The target was the ribonuclease P protein component from Actinomycetes.

Target sequence: MLSSPHRLRSGGDIRATTRRGRRAGSRTVLAHARLGVRGPAEPTRVAFVVGRQVGNAVTRNQVKRRLRAQMRPRLTSVPGGSDLVLRALPAAATASSPTLSSDLDRVLGRLAPAPERSGR

Starting nanobody, numbered sequentially along its chain: AVQLQASGGGFVQPGGSLRLSCAASGFSISFYPMGWFRQAPGKEREFVSAIKWRDDNTYYADSVKGRFTISRDNSKNTVYLQMNSLRAEDTATYYCARKRFGSGYSIRDEKGYDVWGQGTQVTVSS

A model of the two together, with the target as the first chain:
């Protein structure tokens, strides 16, 4: 489970991340990220969004718990001071844990900073 | 091209010190956890140390804790490994590596790292 400092709770920050953040999608999850928008010493914060199209309340709570569990070990590889919004897509309701894990790796990899242009 | 260049290895007597450097090019280390691994002849590569975003975000193998200190200088895009109280068993090729962005692998697990330096030799002998 993500601890309280890693929870993105502000509606304004969630909207800013969704509207102005970088976006990457997969079959089961869609992610938005603003990397390093706070100081690097501050914790990365994550909001998990699971809408009604995913299922009933039991299903939505299960999907949210699974996404939180999958994201926890990945905090070590997302820069401090970042804000993330992870949205479950309908396919997440029936996805296996390996599928969720693979999709999360894929979307996070696509959110990585672009390689810098430098002298070769 | 994304590259890591490890340097600072050499020959040193037991109890001596060395400082390894890992210069990164083609990316900013400020966005990635960085690690050091080592491999002695005939042995598997093993985790030595890693650093995330700040000096208090550091990790060490039990065999080096208290003797080695990892640090980073984002302005120079370089990671350092200060090695003190060196022992014969520290003899190895030392590799620096970048942890893959968004990886769920443990910071100690080499499978989570996607860019590797060519290594620098450290030899501790009388």
């Amino acid at each position: 489970m993500l601890s309280s400092p890693h929870r993105l709770r502000s509606g304004g920050d969630i909207r800013a991340t969704t509207r102005r953040g970088r976006r990457a999608g997969s079959r089961t999850v869609l992610a938005h990220a603003r990397l390093g928008v706070r100081g690097p010493a501050e914790p990365t914060r994550v909001a998990f969004v699971v809408g009604r199209q995913v299922g009933n309340a039991v299903t939505r709570n299960q999907v949210k718990r699974r996404l939180r569990a999958q994201m926890r070990p990945r905090l070590t590889s997302v820069p401090g001071g970042s804000d993330l919004v992870l949205r479950a897509l309908p396919a997440a309701a029936t996805a296996s844990s390996p599928t969720l894990s693979s999709d999360l790796d894929r979307v996070l990899g696509r959110l990585a900073p672009a390689p810098e242009r430098s002298g070769r | 091209a994304v590259q890591l260049q490890a340097s600072g290895g050499g020959f040193v007597q037991p109890g001596g010190s060395l400082r390894l450097s890992c210069a990164a090019s083609g990316f900013s280390i400020s966005f990635y956890p960085m690690g050091w691994f080592r491999q002695a002849p005939g042995k598997e590569r093993e985790f030595v140390s890693a650093i995330k975003w700040r000096d208090d975000n550091t990790y060490y193998a039990d065999s080096v804790k208290g003797r080695f200190t990892i640090s980073r200088d984002n302005s120079k895009n370089t990671v350092y490994l200060q090695m003190n109280s060196l022992r014969a068993e520290d003899t190895a090729t030392y590799y620096c590596a970048r942890k893959r962005f968004g990886s769920g692998y443990s910071i100690r697990d080499e499978k989570g790292y996607d860019v590797w330096g060519q290594g620098t030799q450290v030899t501790v002998s009388s």

All structures and binding outcomes here were computed, and none was measured.

The first mutant changed the binder's phenylalanine 31 to tyrosine in CDR1, where the ring lay against target Pro79 and Pro113. With this substitution, the binder was predicted to hold the target more tightly, and the mutant became the parent, the design on which further substitutions were made. Tyr31 kept both proline contacts, while binder Phe101 lost target Leu108. The added hydroxyl had no evident partner, so the contacts did not explain the gain.

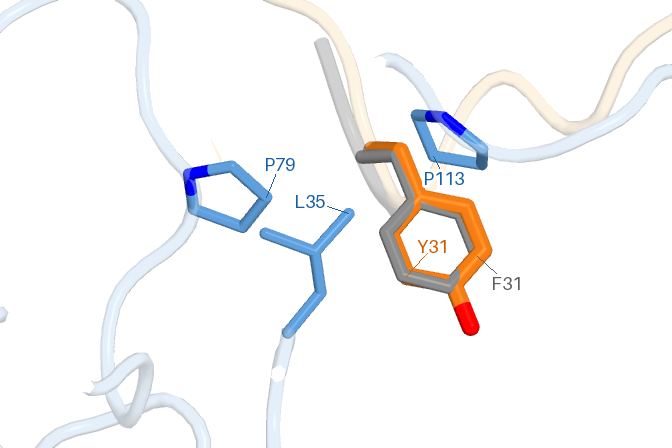
Phenylalanine 31 to tyrosine, with the old side chain in gray, the new one in orange, and target Leu35, Pro79 and Pro113 in blue. These views use one predicted model apiece and draw its polar contacts as dashes; only those that persist from model to model count as bonds in the text.

In CDR3, serine 103 to aspartate replaced a residue whose backbone hydrogen-bonded to target Ser77. When binding was assessed, the mutant was predicted to bind far less strongly than the parent and was set aside. It could not be placed reliably on the target. Repulsion from nearby target Asp105 was one possible cause.

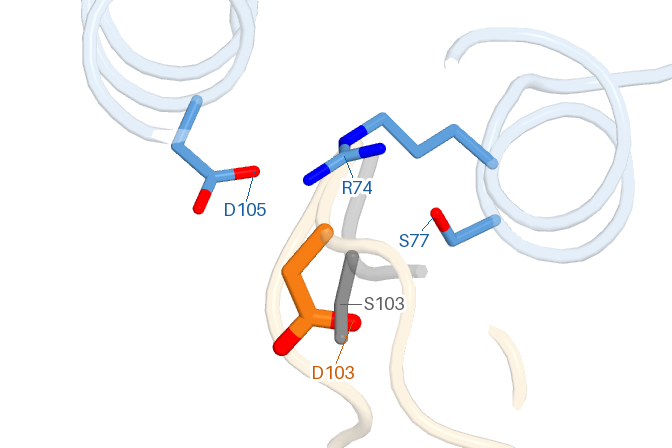
Serine 103 to aspartate, with target Arg74, Ser77 and Asp105.

Phenylalanine 27 to aspartate altered a CDR1 residue that only grazed target Glu116. In the model, this mutant engaged the target far less strongly than the parent did, and it was dropped. No dependable bound structure emerged. Since the ring had made so little contact, its role may have been to support the loop from within.

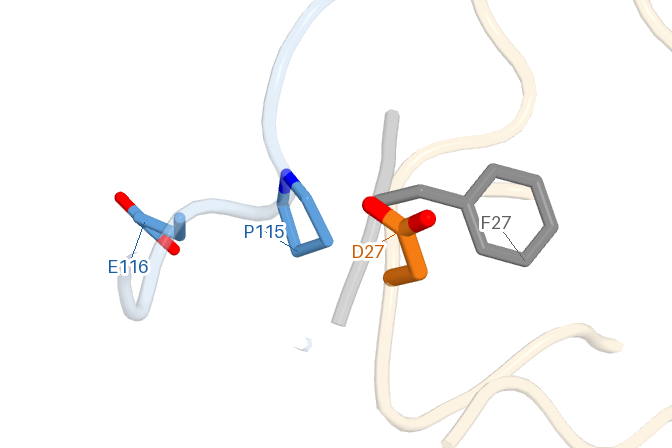
Phenylalanine 27 to aspartate, near target Pro115 and Glu116.

Lysine 99 to leucine removed a CDR3 amine that hydrogen-bonded to target Ser77. Checked in silico, it looked like a wash, and the parent kept its lysine. Leu99 rested against Ser77 instead. Binder Trp53 also reached target Gly80, binder Phe101 regained target Leu108, and the backbone of binder Gly102 bonded to target Arg74. These additions may have offset the lost hydrogen bond.

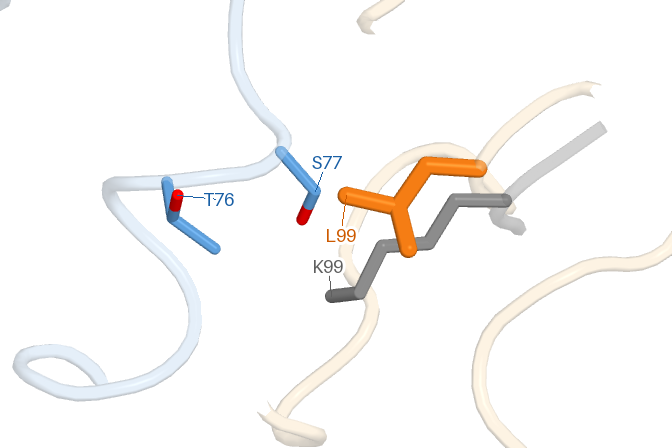
Lysine 99 to leucine, beside target Thr76 and Ser77.

The next mutant carried tyrosine 32 to arginine, at a CDR1 position in faint contact with target Ala112 and Pro113. The computed verdict was a severely impaired binder, so Tyr32 stayed. The model found no convincing arrangement for the complex. A long, charged side chain probably suited this nonpolar patch poorly.

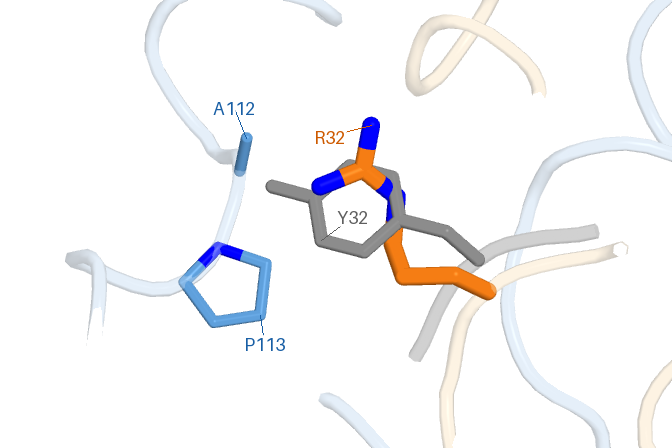
Tyrosine 32 to arginine, with target Ala112 and Pro113.

Arginine 100 to glycine removed the CDR3 side chain that formed a salt bridge with target Asp105. Its predicted effect on binding was unfavorable, and the parent was retained. Gly100 only brushed target Ser77. Loss of the charge pair was the likeliest cause, perhaps along with a looser loop.

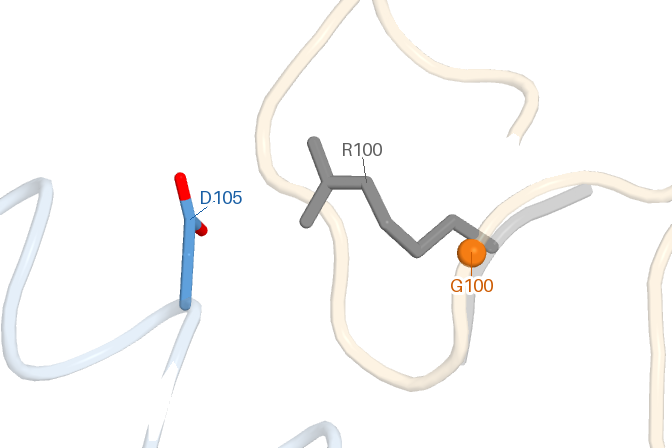
Arginine 100 to glycine, shown with target Asp105.

At the same position, arginine 100 to aspartate reversed the charge that had paired with target Asp105. With this substitution, the binder was expected to bind far less tightly, and Arg100 remained. The complex could not be modelled with confidence. That aspartate fared worse than glycine suggested that repulsion between two carboxylates added to the cost of the missing bridge.

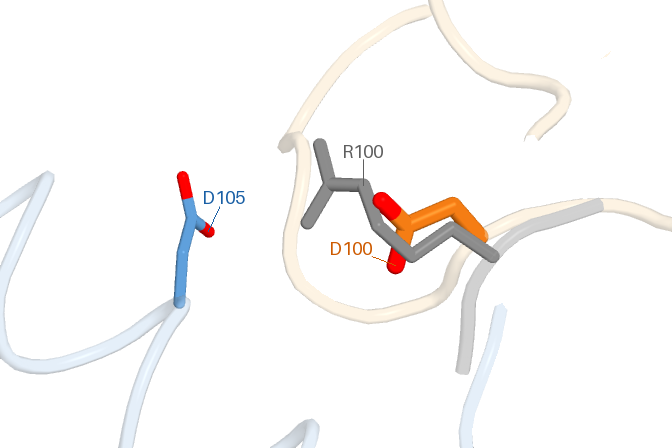
Arginine 100 to aspartate, laid onto the parent's pose beside target Asp105.

In CDR2, tryptophan 53 to phenylalanine reduced the size of a ring lying on target Ser77, Val78 and Pro79. On assessment, the mutant was predicted to bind more strongly than the parent, which it replaced. Phe53 touched the same target residues. The contacts alone did not account for the difference, though a compact, wholly nonpolar ring may have fitted this stretch of loop more neatly.

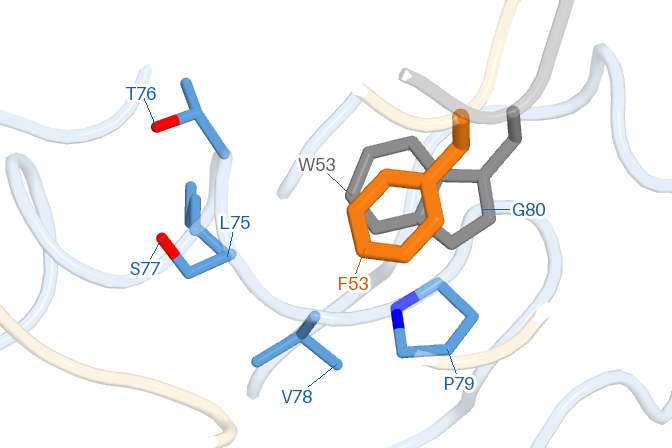
Tryptophan 53 to phenylalanine, along the target segment from Leu75 to Gly80.

Phenylalanine 53 to tyrosine then added a hydroxyl to the ring covering target Ser77, Val78 and Pro79. The modelled mutant engaged the target far less strongly than the parent did and was not kept. Yet Tyr53 preserved the packing and hydrogen-bonded to the backbone of target Ser77 and Val78, while binder Arg54 picked up target Ala41. Nothing in these contacts explained the loss. Possibly, stripping water from the hydroxyl cost more than its new bonds repaid.

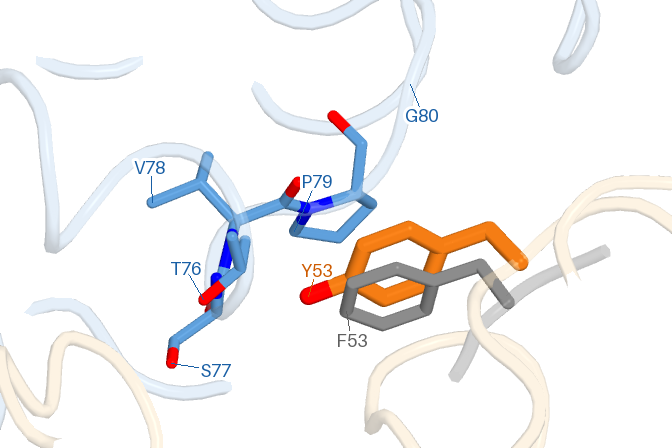
Phenylalanine 53 to tyrosine, with target Ser77, Val78 and Pro79.

Phenylalanine 53 to leucine put a branched aliphatic group in place of the ring on that same target segment. In silico it looked like a downgrade, and Phe53 stayed. Leu53 reached target Val78 and Pro79 but no longer Ser77. The backbones of binder Gly102 and Gly104 gained hydrogen bonds to target Arg74 and Asp105, respectively, while binder Ser103 lost its bond to target Ser77. Leucine seemed to cover this surface less well than a flat ring.

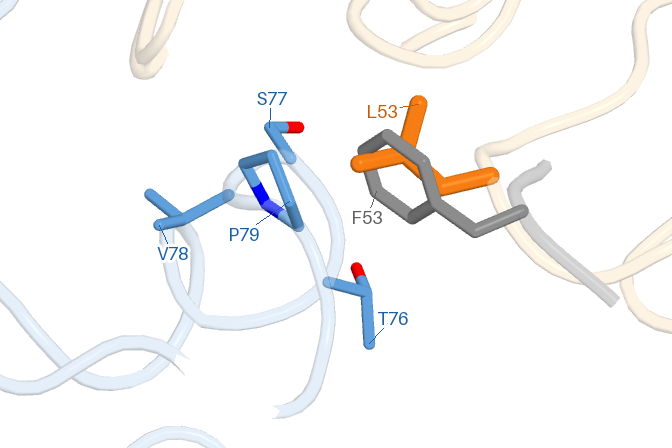
Phenylalanine 53 to leucine, beside target Thr76 through Pro79.

Glycine 102 to glutamine introduced a side chain where CDR3 made a backbone-to-backbone hydrogen bond with target Ser77. The prediction was a greatly impaired binder, and the parent stood. No trustworthy placement was obtained. Such a close approach of the two main chains may have left no room for a side chain.

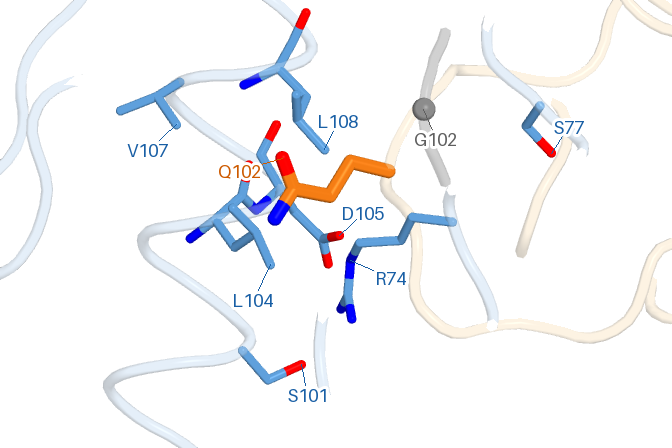
Glycine 102 to glutamine, overlaid on the parent's pose among target Arg74, Ser77, Asp105 and Leu108.

Phenylalanine 53 to glutamine exchanged the ring on target Ser77, Val78 and Pro79 for a flexible amide. The computed effect on binding was strongly unfavorable, and the mutant was discarded. Gln53 retained only target Pro79. Taken with the other substitutions here, this suggested a preference for a nonpolar side chain, ideally a ring without a polar tip.

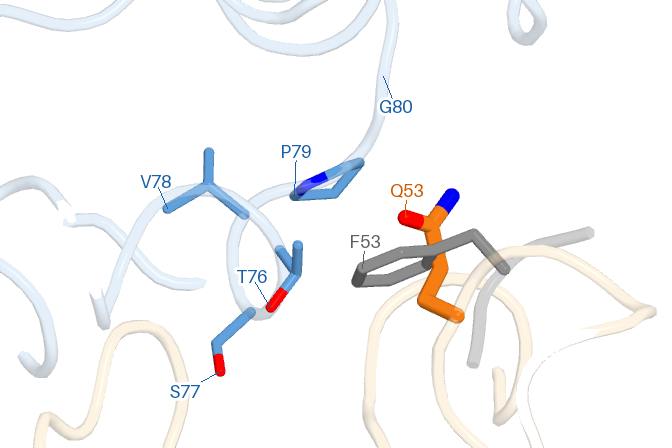
Phenylalanine 53 to glutamine, with target Thr76 through Gly80.

Phenylalanine 101 to leucine changed a CDR3 residue nestled among target Leu35, Val78, Pro79, Ala112 and Pro113. With leucine, the binder was predicted to bind more tightly, and this mutant became the parent. Leu101 kept target Val78, Pro79 and Ala112 but traded Leu35 and Pro113 for the helical Leu108 and Leu111. Binder Tyr31 left target Pro79 and gained Leu35 and Ala112, binder Tyr32 settled against Ala112, and binder Gly26 lost its backbone bond to target Glu116. The branched side chain may have fitted the hydrophobic hollow better, with CDR1 adjusting around it.

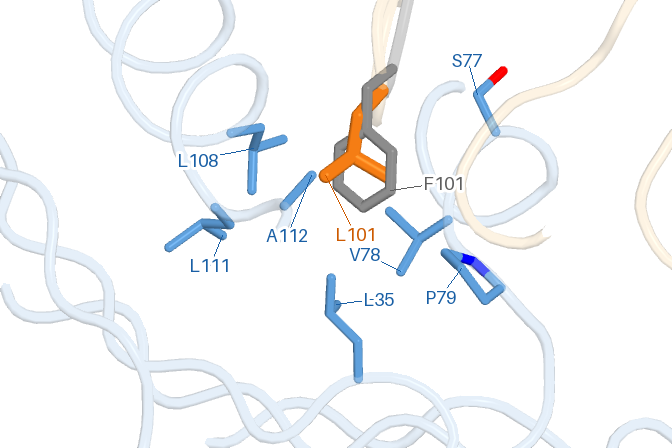
Phenylalanine 101 to leucine, among target Leu35, Val78, Pro79, Leu108, Leu111 and Ala112.

Tyrosine 32 to glutamate replaced the CDR1 ring that now leaned on target Ala112. Assessed computationally, the mutant bound far less strongly than the parent and was left behind. Its position on the target remained uncertain. Both charges had now fared badly here, which pointed to a need for an uncharged or aromatic side chain.

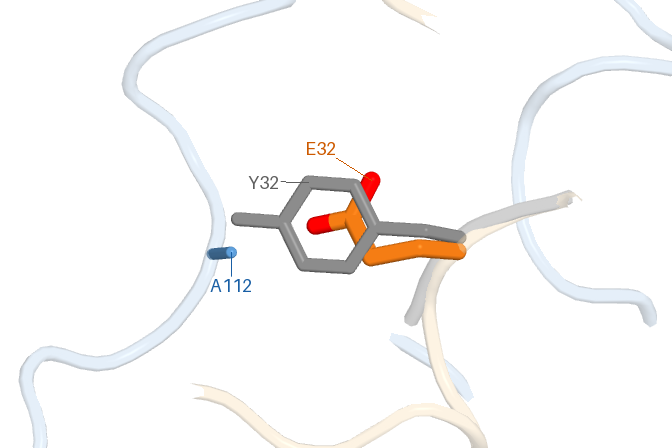
Tyrosine 32 to glutamate, laid onto the parent's pose next to target Ala112.

Phenylalanine 27 to glycine removed a CDR1 side chain that made only glancing contact with target Pro115. This mutant was predicted to engage the target far less strongly than the parent did, so Phe27 was kept. The model gave no reliable complex. Because glycine added no charge, the result strengthened the inference that the ring itself mattered, probably in shaping CDR1.

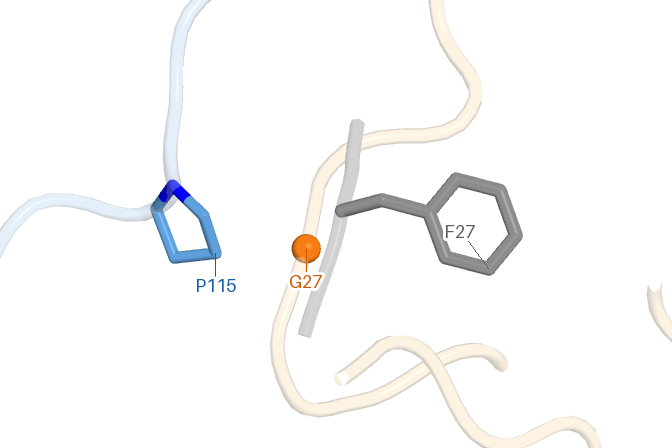
Phenylalanine 27 to glycine, superimposed on the parent's pose near target Pro115.

Serine 103 to histidine enlarged the CDR3 residue whose backbone bonded to target Ser77. The in silico check showed a steep downgrade, and Ser103 remained. His103 lay against target Pro73 and Arg74, hydrogen-bonded to Ser77 and the Pro73 backbone, and bonded through its own backbone to Asp105. However, binder Lys99 lost its bond to target Ser77, and binder Tyr31 exchanged target Ala112 and Pro113 for Pro79. The ring may have gained its local contacts by displacing the rest of the interface.

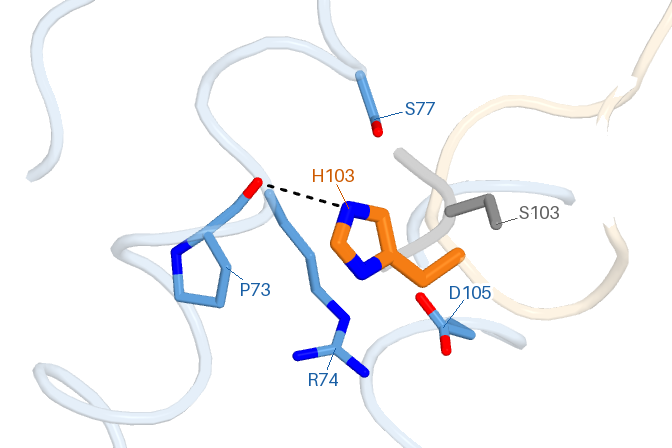
Serine 103 to histidine, with target Pro73, Arg74, Ser77 and Asp105.

Glycine 102 to serine placed a small side chain at the main-chain pairing between CDR3 and target Ser77. The modelled verdict was a badly impaired binder, and the parent was unchanged. No credible binding mode was found. With serine faring as poorly as glutamine, the position seemed to need either glycine's minimal size or the backbone angles that it adopts most easily.

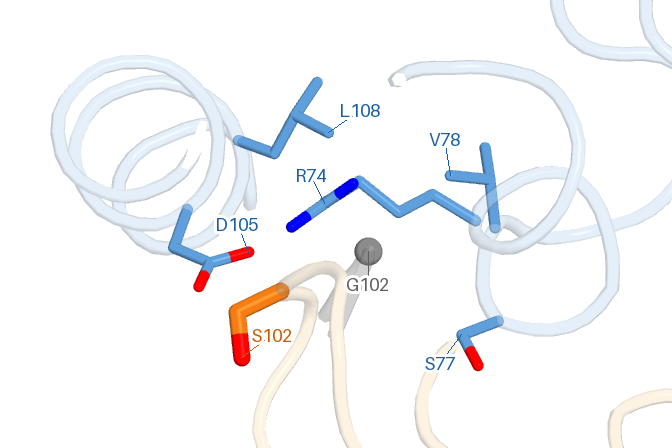
Glycine 102 to serine, overlaid on the parent's pose with target Arg74, Ser77, Val78, Asp105 and Leu108.

Glycine 104 to proline changed a CDR3 residue that skimmed target Arg74 and Asp105. Its predicted effect on binding was strongly favorable, and the substitution was carried forward. Pro104 sat against the helical target residues Pro73 and Arg74, and binder Arg100 recovered its salt bridge with target Asp105, which the parent had lacked. Proline probably supplied packing surface while holding the loop in a suitable shape.

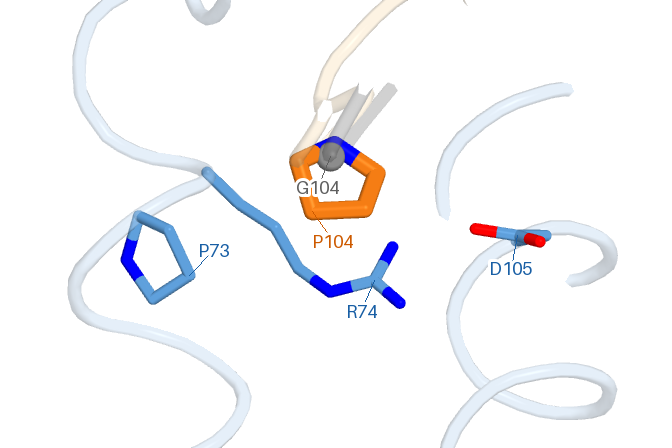
Glycine 104 to proline, beside target Pro73, Arg74 and Asp105.

This mutant was the best of the series and was predicted to bind far better than the starting nanobody. It combined phenylalanine 31 to tyrosine, tryptophan 53 to phenylalanine, phenylalanine 101 to leucine and glycine 104 to proline.

Final sequence: AVQLQASGGGFVQPGGSLRLSCAASGFSISYYPMGWFRQAPGKEREFVSAIKFRDDNTYYADSVKGRFTISRDNSKNTVYLQMNSLRAEDTATYYCARKRLGSPYSIRDEKGYDVWGQGTQVTVSS

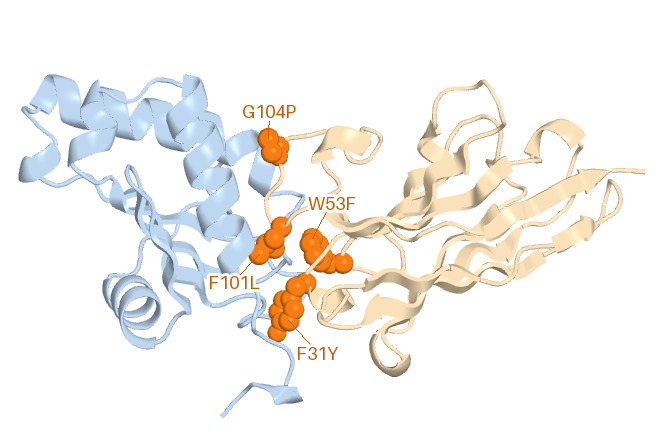
The whole final complex, with the target in pale blue, the binder in pale orange and the side chains that differ from the start as orange spheres.

Overall, the predictions favored a binder that covered the target loop from Ser77 to Pro79, and the nonpolar surface around Leu111 and Ala112, with well-fitted hydrophobic groups. On the binder, that meant phenylalanine at 53, leucine at 101 and tyrosines at 31 and 32, with Phe27 probably supporting CDR1. They also favored Gly102 and a small, neutral Ser103 for backbone bonds to target Ser77, a positive Arg100 opposite target Asp105, and a rigid Pro104 against target Pro73 and Arg74. Binder position 99 accepted either lysine or leucine.

The predictions disfavored removing the binder's ring at 27, charge at 32, a polar tip at 53, loss or reversal of the charge at 100, a side chain at 102, and acid or bulk at 103. Extra hydrogen bonds alone were a poor guide, since Tyr53 and His103 both added them and were predicted to bind far more weakly.